# Side chains at the interface of a minibinder and a receiver domain

Target sequence: MIPKKNETAEKKILMIVDDDKDDRFFFRSAIRKYNPSFECIEAENGDDALKQLRKSEQLPDFIFLDLNMPKMDGRECLEELKKDNTLKNIPVIIYSTSEYKLDKEVTKDLGADYFLTKLSDIYPLPEELIKAMNEVAEKP

Starting binder sequence: SEEEEIRRLLEELERHFREFVELFGETDDEDPNEIFDIVKNRYVTKEARRKLSEENRKRLEELEKKLKKKLVKEYRKLVEERKKQ

Predicted structure:
């Protein structure tokens, strides 16, 4: 469902919420490699993300959300997203270094649509991000 | 040996930089010095450095700087050649 750069398809807007500038760089680079027409918007923490989303005229098609961030962490951000009637329907993909089963269970209970563990190797990143989005988009 | 480990780390760093450039090199607005530093921080970890003596950590850093200069020069040449095509 997620179009490649050679497909005539709707532009997607993706949000990455992560306090690590290197991780945001890798995310942005991977998405642009897959389809340079996609737009990537970035937030440094949950509070920043919510402020941007509440001001935005056009909401992202997906939010990639890190768990461990200062000020407002990913769990707090997820809770606030799902309480907001205008934001709760945006698919949220947790994107974190955490390998803990409890984190997957808690975030799923809070309403996350998918859990993607950050890989140490960046080479497969474009394919892993697109796979995660396709998994979420194919759910009824 | 630590000498073999230094060589291995530099070879892997060079490989990862070249793979990053091949995968993401379609944009020419990225600073190749920043790309090298990001790749280095990802693949030559603090843990890997801790396994080396202080003398060899310093030697690794000097060799990383030489490798960076080499790879950044090659990257800029590749970007210029792609613009001609």
């Amino acid at each position: 469902m997620i179009p490649k750069k050679n497909e005539t398809a709707e532009k997607k807007i993706l949000m990455i919420v992560d306090d690590d500038k290197d991780d945001r760089f890798f995310f942005r680079s991977a998405i642009r490699k897959y389809n340079p027409s996609f737009e990537c918007i970035e937030a440094e923490n949950g509070d920043d993300a919510l402020k941007q989303l509440r001001k935005s005229e056009q909401l992202p098609d997906f939010i990639f959300l890190d768990l461990n961030m200062p000020k407002m962490d990913g769990r707090e951000c997820l809770e606030e997203l799902k309480k907001d009637n205008t934001l709760k329907n945006i698919p949220v993909i947790i994107y974190s270094t955490s390998e803990y089963k409890l984190d997957k269970e808690v975030t799923k209970d809070l309403g996350a649509d998918y859990f993607l563990t950050k890989l140490s190797d960046i080479y497969p990143l474009p394919e892993e991000l697109i796979k995660a989005m396709n998994e979420v988009a194919e759910k009824p | 040996s630590e000498e073999e480990e230094i060589r291995r780390l530099l070879e892997e760093l060079e490989r990862h930089f070249r793979e990053f450039v091949e995968l993401f090199g379609e944009t020419d607005d990225e600073d190749p010095n920043e790309i090298f530093d990001i790749v280095k921080n990802r693949y030559v970890t603090k843990e890997a450095r801790r396994k080396l003596s202080e003398e060899n950590r310093k030697r690794l850093e000097e060799l990383e700087k030489k490798l960076k200069k080499k790879l950044v020069k090659e990257y800029r040449k590749l970007v210029e050649e792609r613009k001609k095509q």

The target is a response regulator receiver domain-containing protein from Bacteroidota, and the binder is an 85-residue minibinder. All structures and effects on binding here are computational predictions, not measurements.

The site includes a target helix that displays the aromatic F25 and F26, with acidic D22 and D23 toward one end and basic R28, R32 and K33 toward the other. Beside it lies a target loop running from L119 to Y123, followed by P126. The binder meets this surface with helix 1, helix 2 and the loop between them.

## Helix 2 and the end of helix 1

Y43->E, in binder helix 2, is a probable impairment to predicted binding. In the starting design the tyrosine only grazes target S120, D121 and I122, yet the glutamate variant cannot be placed confidently on the target. A negative charge near D121 may be the trouble. The tyrosine stays.

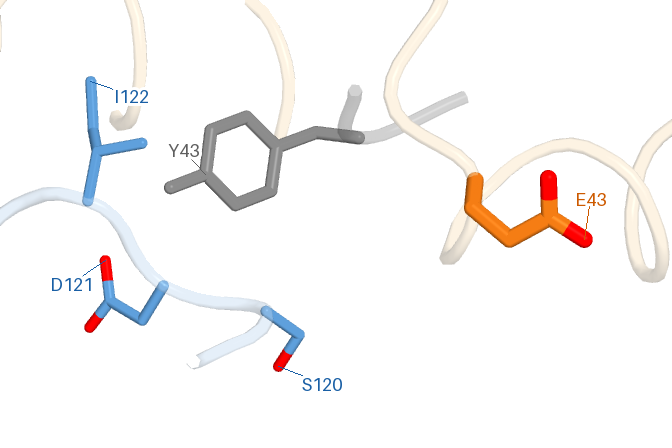
Y43->E laid onto the earlier design's pose, with the old side chain gray, the new one orange, and target S120, D121 and I122 blue. In every panel, a dashed line is a polar contact in that particular model; some don't hold up in repeat predictions, and the text doesn't count them.

On this prediction, F24->N would make binding weaker. Binder F24, in the loop just after helix 1, rests against target S29, A30, K33 and P126. With asparagine no reliable binding arrangement emerges, plausibly because a small polar amide cannot replace the ring's broad nonpolar surface. The starting sequence remains the best design so far.

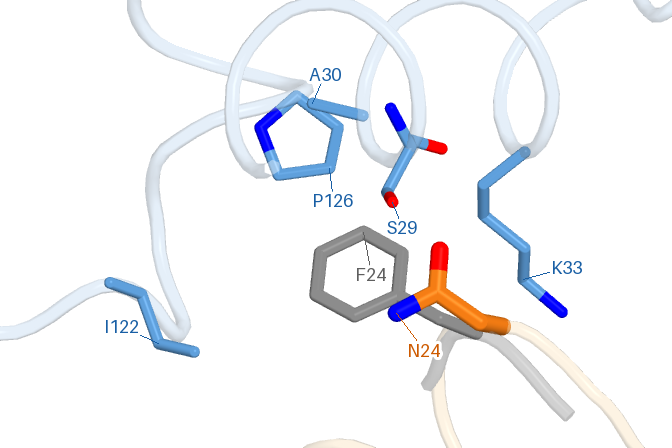
F24->N laid onto the earlier pose, with target S29, A30, K33, I122 and P126.

I38->A, in helix 2, registers as a large predicted gain in affinity. Alanine touches the same target residues as isoleucine: D22, F25 and F26. The difference is nearby, where binder E34 now meets target F25 and forms a salt bridge with target R28, and binder N41 hydrogen-bonds to target D22. The smaller side chain probably lets the helix settle closer. A38 is carried forward.

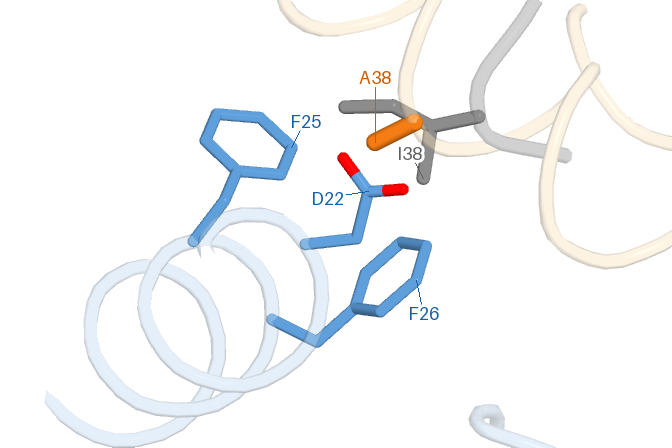
I38->A beside target D22, F25 and F26.

As a result of E19->H, in helix 1, affinity is expected to rise. Both side chains lie against target Y123, so the contacts alone do not explain the gain, though a histidine ring may suit an aromatic neighbor better than a carboxylate does. H19 joins A38 in the best design so far.

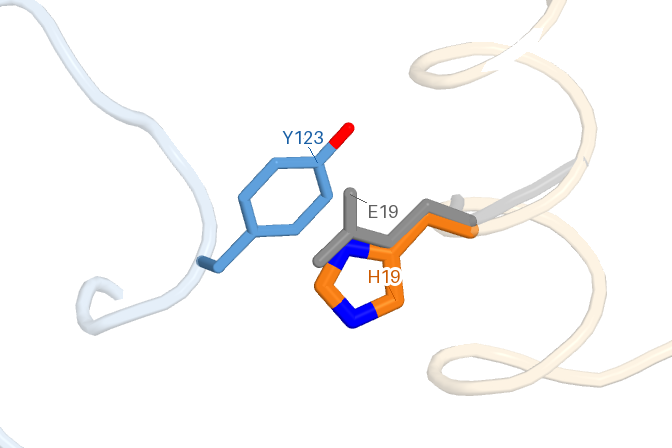
E19->H beside target Y123.

## The face of helix 2

If the binder takes on Y43->I, its modelled engagement with the target is impaired. In the best design so far, Y43 hydrogen-bonds to target D121 and to the backbone of target I122, and also leans on I122. Isoleucine keeps no lasting contact, and binder R42 stops packing against target S120. A shorter side chain with no hydroxyl apparently cannot do this job, so Y43 is kept.

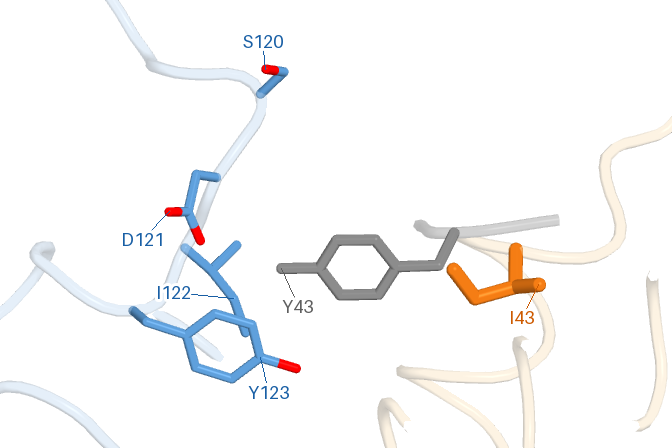
Y43->I with target S120, D121, I122 and Y123.

Think of R42->L as a predicted downgrade to binding. The arginine forms a salt bridge with target D23, hydrogen-bonds to the target backbone at L119 and S120, and lies along F26, S120 and I122. Leucine retains only the nonpolar contacts with F26 and I122, and binder Y43 loses its hold on I122. The charged tip seems to secure this part of helix 2, and R42 stays.

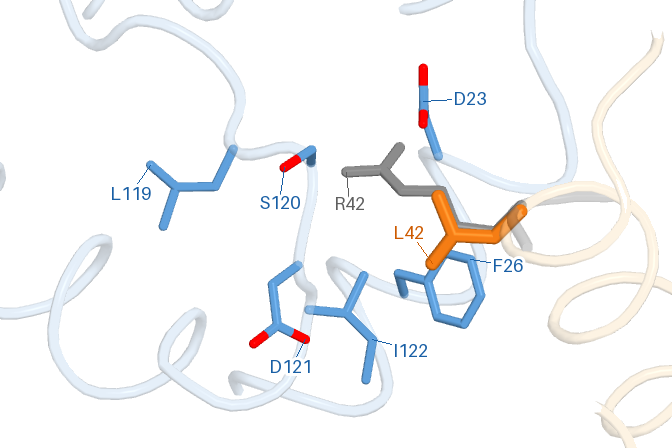
R42->L with target D23, F26 and the loop from L119 to I122.

I35->D is a probable impairment to computed binding, and a large one. Binder I35 sits against target F25, whereas the aspartate variant has no dependable placement. Pressing a carboxylate against a phenyl ring likely strips away its water without supplying a polar partner. I35 is retained.

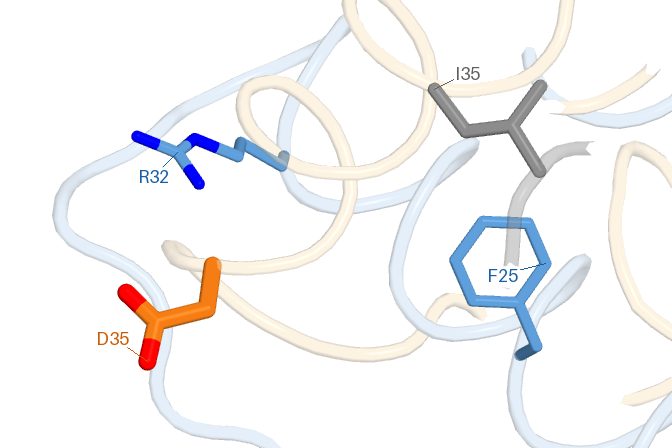
I35->D laid onto the earlier pose, with target F25 and R32.

## The turn after helix 1

On this prediction, G25->P would make binding stronger. Neither residue at this binder loop position touches the target consistently. However, the adjacent binder E26 gains a backbone hydrogen bond to target R32 and settles against R32 and K33. Meanwhile binder F20 loses contact with target S29, and binder F24 with target A30 and Y123. Proline restricts the backbone and may favor a useful loop shape. P25 is carried forward with H19 and A38.

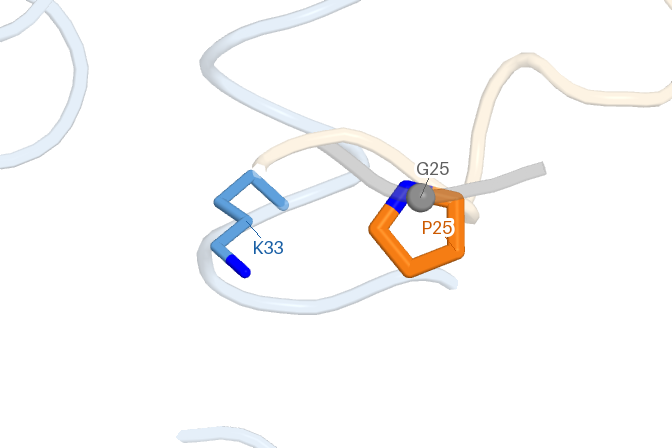
G25->P near target K33.

## Helix 2 opposite the target's aspartates

A38->P registers as a large predicted loss of affinity. The alanine fits against target D22, F25 and F26, but with proline the binder's position becomes uncertain. Proline lacks the backbone NH needed for helical hydrogen bonding, so the residue that suits the loop probably distorts helix 2. A38 stays.

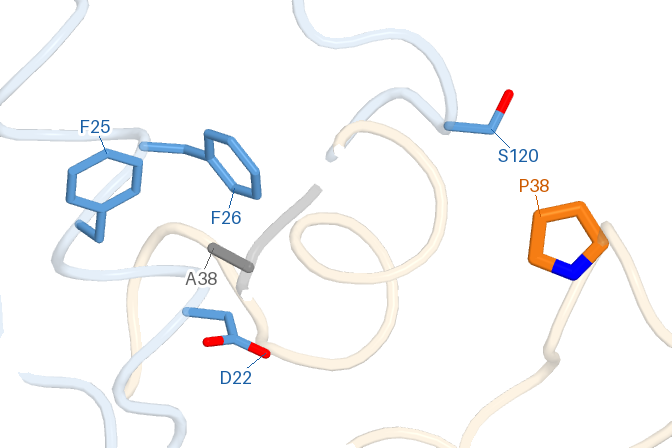
A38->P laid onto the earlier pose, with target D22, F25, F26 and S120.

As a result of N41->E, affinity is expected to fall. The binder's asparagine hydrogen-bonds to target D22, while glutamate makes only glancing contact with it. Exchanging a neutral hydrogen-bond donor for a like charge is the likely cost, and N41 is kept.

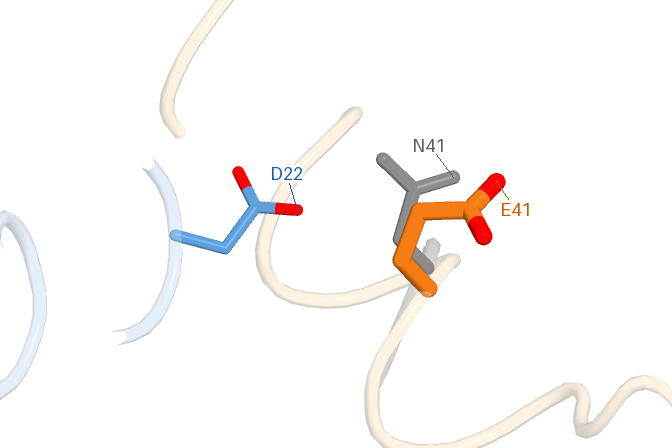
N41->E beside target D22.

If the binder takes on Y43->K, its engagement is predicted to be severely impaired. Lysine might look like a natural partner for target D121, but it only brushes target S120, and the tyrosine's bonds to D121 and I122 are gone. With acidic, aliphatic and basic replacements all faring worse, the ring and hydroxyl appear to matter more than charge. Y43 remains.

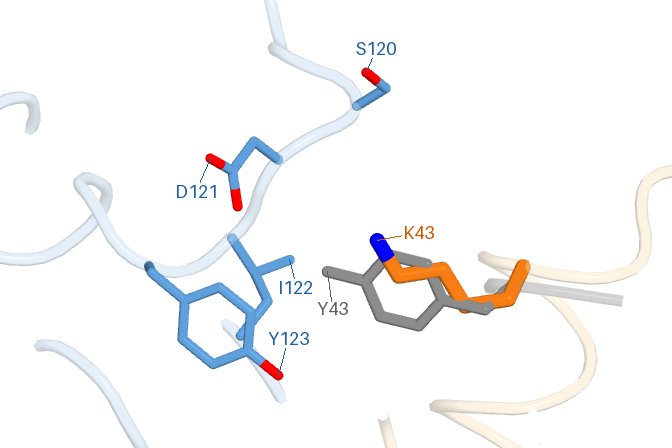
Y43->K with target S120, D121, I122 and Y123.

## Helix 1 and the connecting loop

Think of F20->W, in helix 1, as a major downgrade to predicted binding. Binder F20 nestles among target F25, F26 and I122. Tryptophan keeps those neighbors and adds target S29, so lost contacts do not account for the result. The larger ring may simply fit the space poorly. F20 stays.

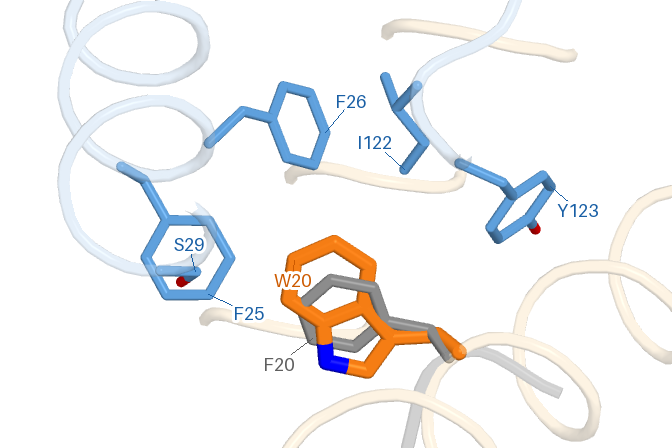
F20->W among target F25, F26, S29, I122 and Y123.

T27->V, in the loop, is a probable wash for predicted binding. Threonine touches target S29, and the similarly shaped valine touches both S29 and target F25. Binder F20 picks up target Y123, while binder E26 trades its backbone hydrogen bond to target R32 for a salt bridge with target K33. These shifts may cancel out, and the best design so far keeps T27.

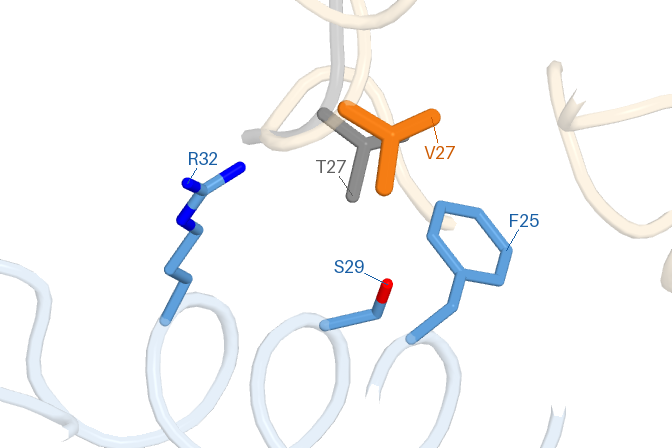
T27->V with target F25, S29 and R32.

On this prediction, P25->W would make binding weaker. Like proline, tryptophan finds no stable partner on the target. Binder F20 and F24 recover the contacts they had with glycine here, but binder E26 loses its backbone bond to target R32, and binder T27 and E30 leave target S29 and F25, respectively. This again suggests that position 25 acts through loop shape. P25 is kept.

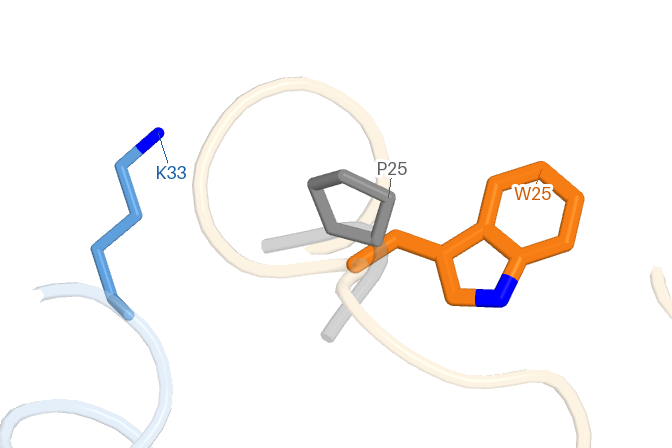
P25->W near target K33.

F20->V registers as a large computed loss of affinity. Valine gives up the ring's packing against target F25, F26 and I122, and merely skims I122 and Y123. Binder F24 now reaches I122, but binder E26 loses its backbone bond to target R32 and its contact with K33, and binder T27 leaves target S29. Since both larger and smaller residues fare much worse, this spot seems closely matched to phenylalanine, which stays.

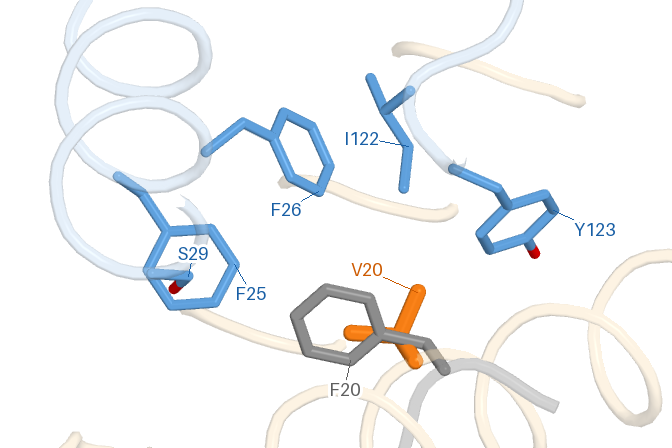
F20->V among target F25, F26, S29, I122 and Y123.

As a result of D29->L, predicted affinity drops. The binder's aspartate forms a salt bridge with target R32, whereas leucine makes no persistent contact. Binder E26 also loses its backbone bond to R32 and its packing against target K33, and binder T27 parts from target S29. The charge pair may help hold the whole loop in place, and D29 is retained.

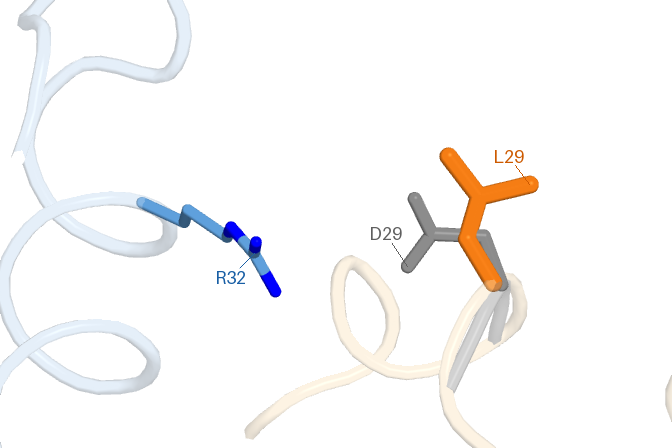
D29->L beside target R32.

If the binder takes on T27->H, its modelled engagement is greatly impaired. Histidine keeps threonine's contact with target S29, adds a hydrogen bond to it and reaches target F25, while binder E26 gains a salt bridge with target K33. But binder E30 and I35 both come away from F25, and E30 loses its salt bridge with target R28. The bulkier ring probably displaces more valuable contacts than it makes. T27 stays.

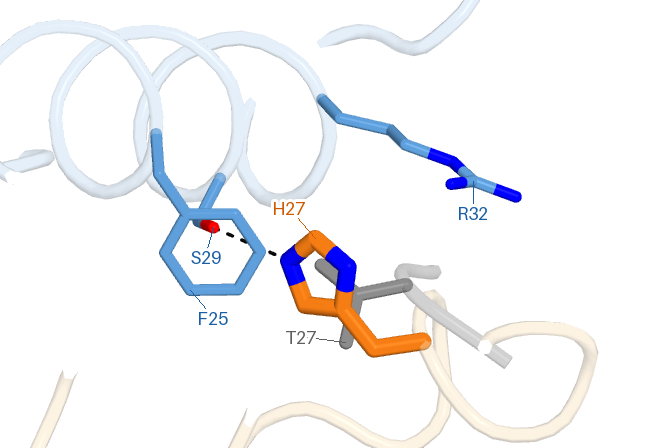
T27->H with target F25, S29 and R32.

Think of H16->V, in helix 1, as a predicted downgrade to binding. The backbone hydrogen bond to target Y123 survives, but valine cannot make histidine's side-chain bond to that residue. A new contact between binder F24 and Y123 apparently does not compensate, so H16 is kept.

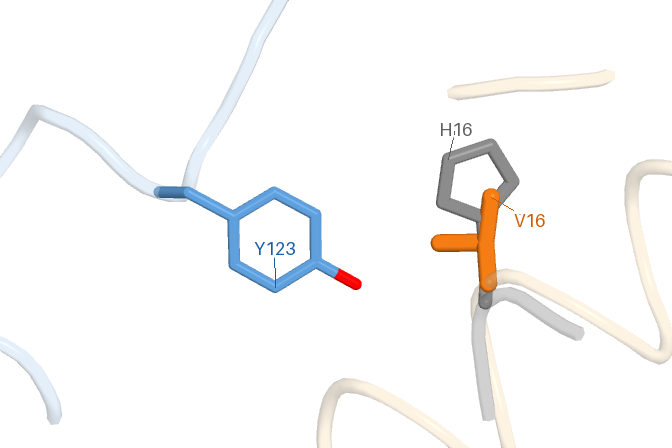
H16->V beside target Y123.

## The whole interface

The best design overall combines E19->H, G25->P and I38->A. It is predicted to bind far better than the starting design, and its interface is modelled with confidence.

Final binder sequence: SEEEEIRRLLEELERHFRHFVELFPETDDEDPNEIFDAVKNRYVTKEARRKLSEENRKRLEELEKKLKKKLVKEYRKLVEERKKQ

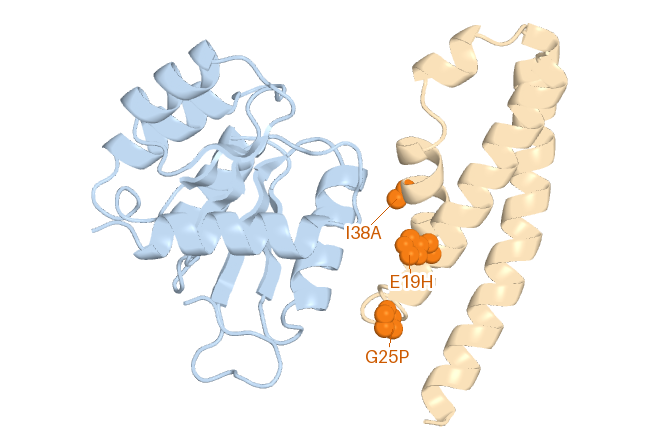
The final complex, with the target pale blue, the binder pale orange, and side chains that differ from the start as orange spheres.

The predictions favor a closely fitted nonpolar center over target F25 and F26. On the binder, that means phenylalanine at 20, a hydrophobic residue such as isoleucine at 35, and a small, helix-compatible alanine at 38, with F24 covering the neighboring patch. Around this center they favor specific polar partners: binder N41 for target D22, binder R42 for target D23 and the loop backbone, binder Y43 for target D121 and I122, and binder histidines at 16 and 19 for target Y123. In the binder's loop they favor proline at 25, a compact threonine or valine at 27, and aspartate at 29 facing target R32.

The binder substitutions to avoid, on these predictions, are a larger or smaller side chain at 20, a small polar one at 24, a bulky one at 27 or 38, proline at 38, acids at 35, 41 or 43, and aliphatic replacements for the polar contacts at 16, 29, 42 and 43.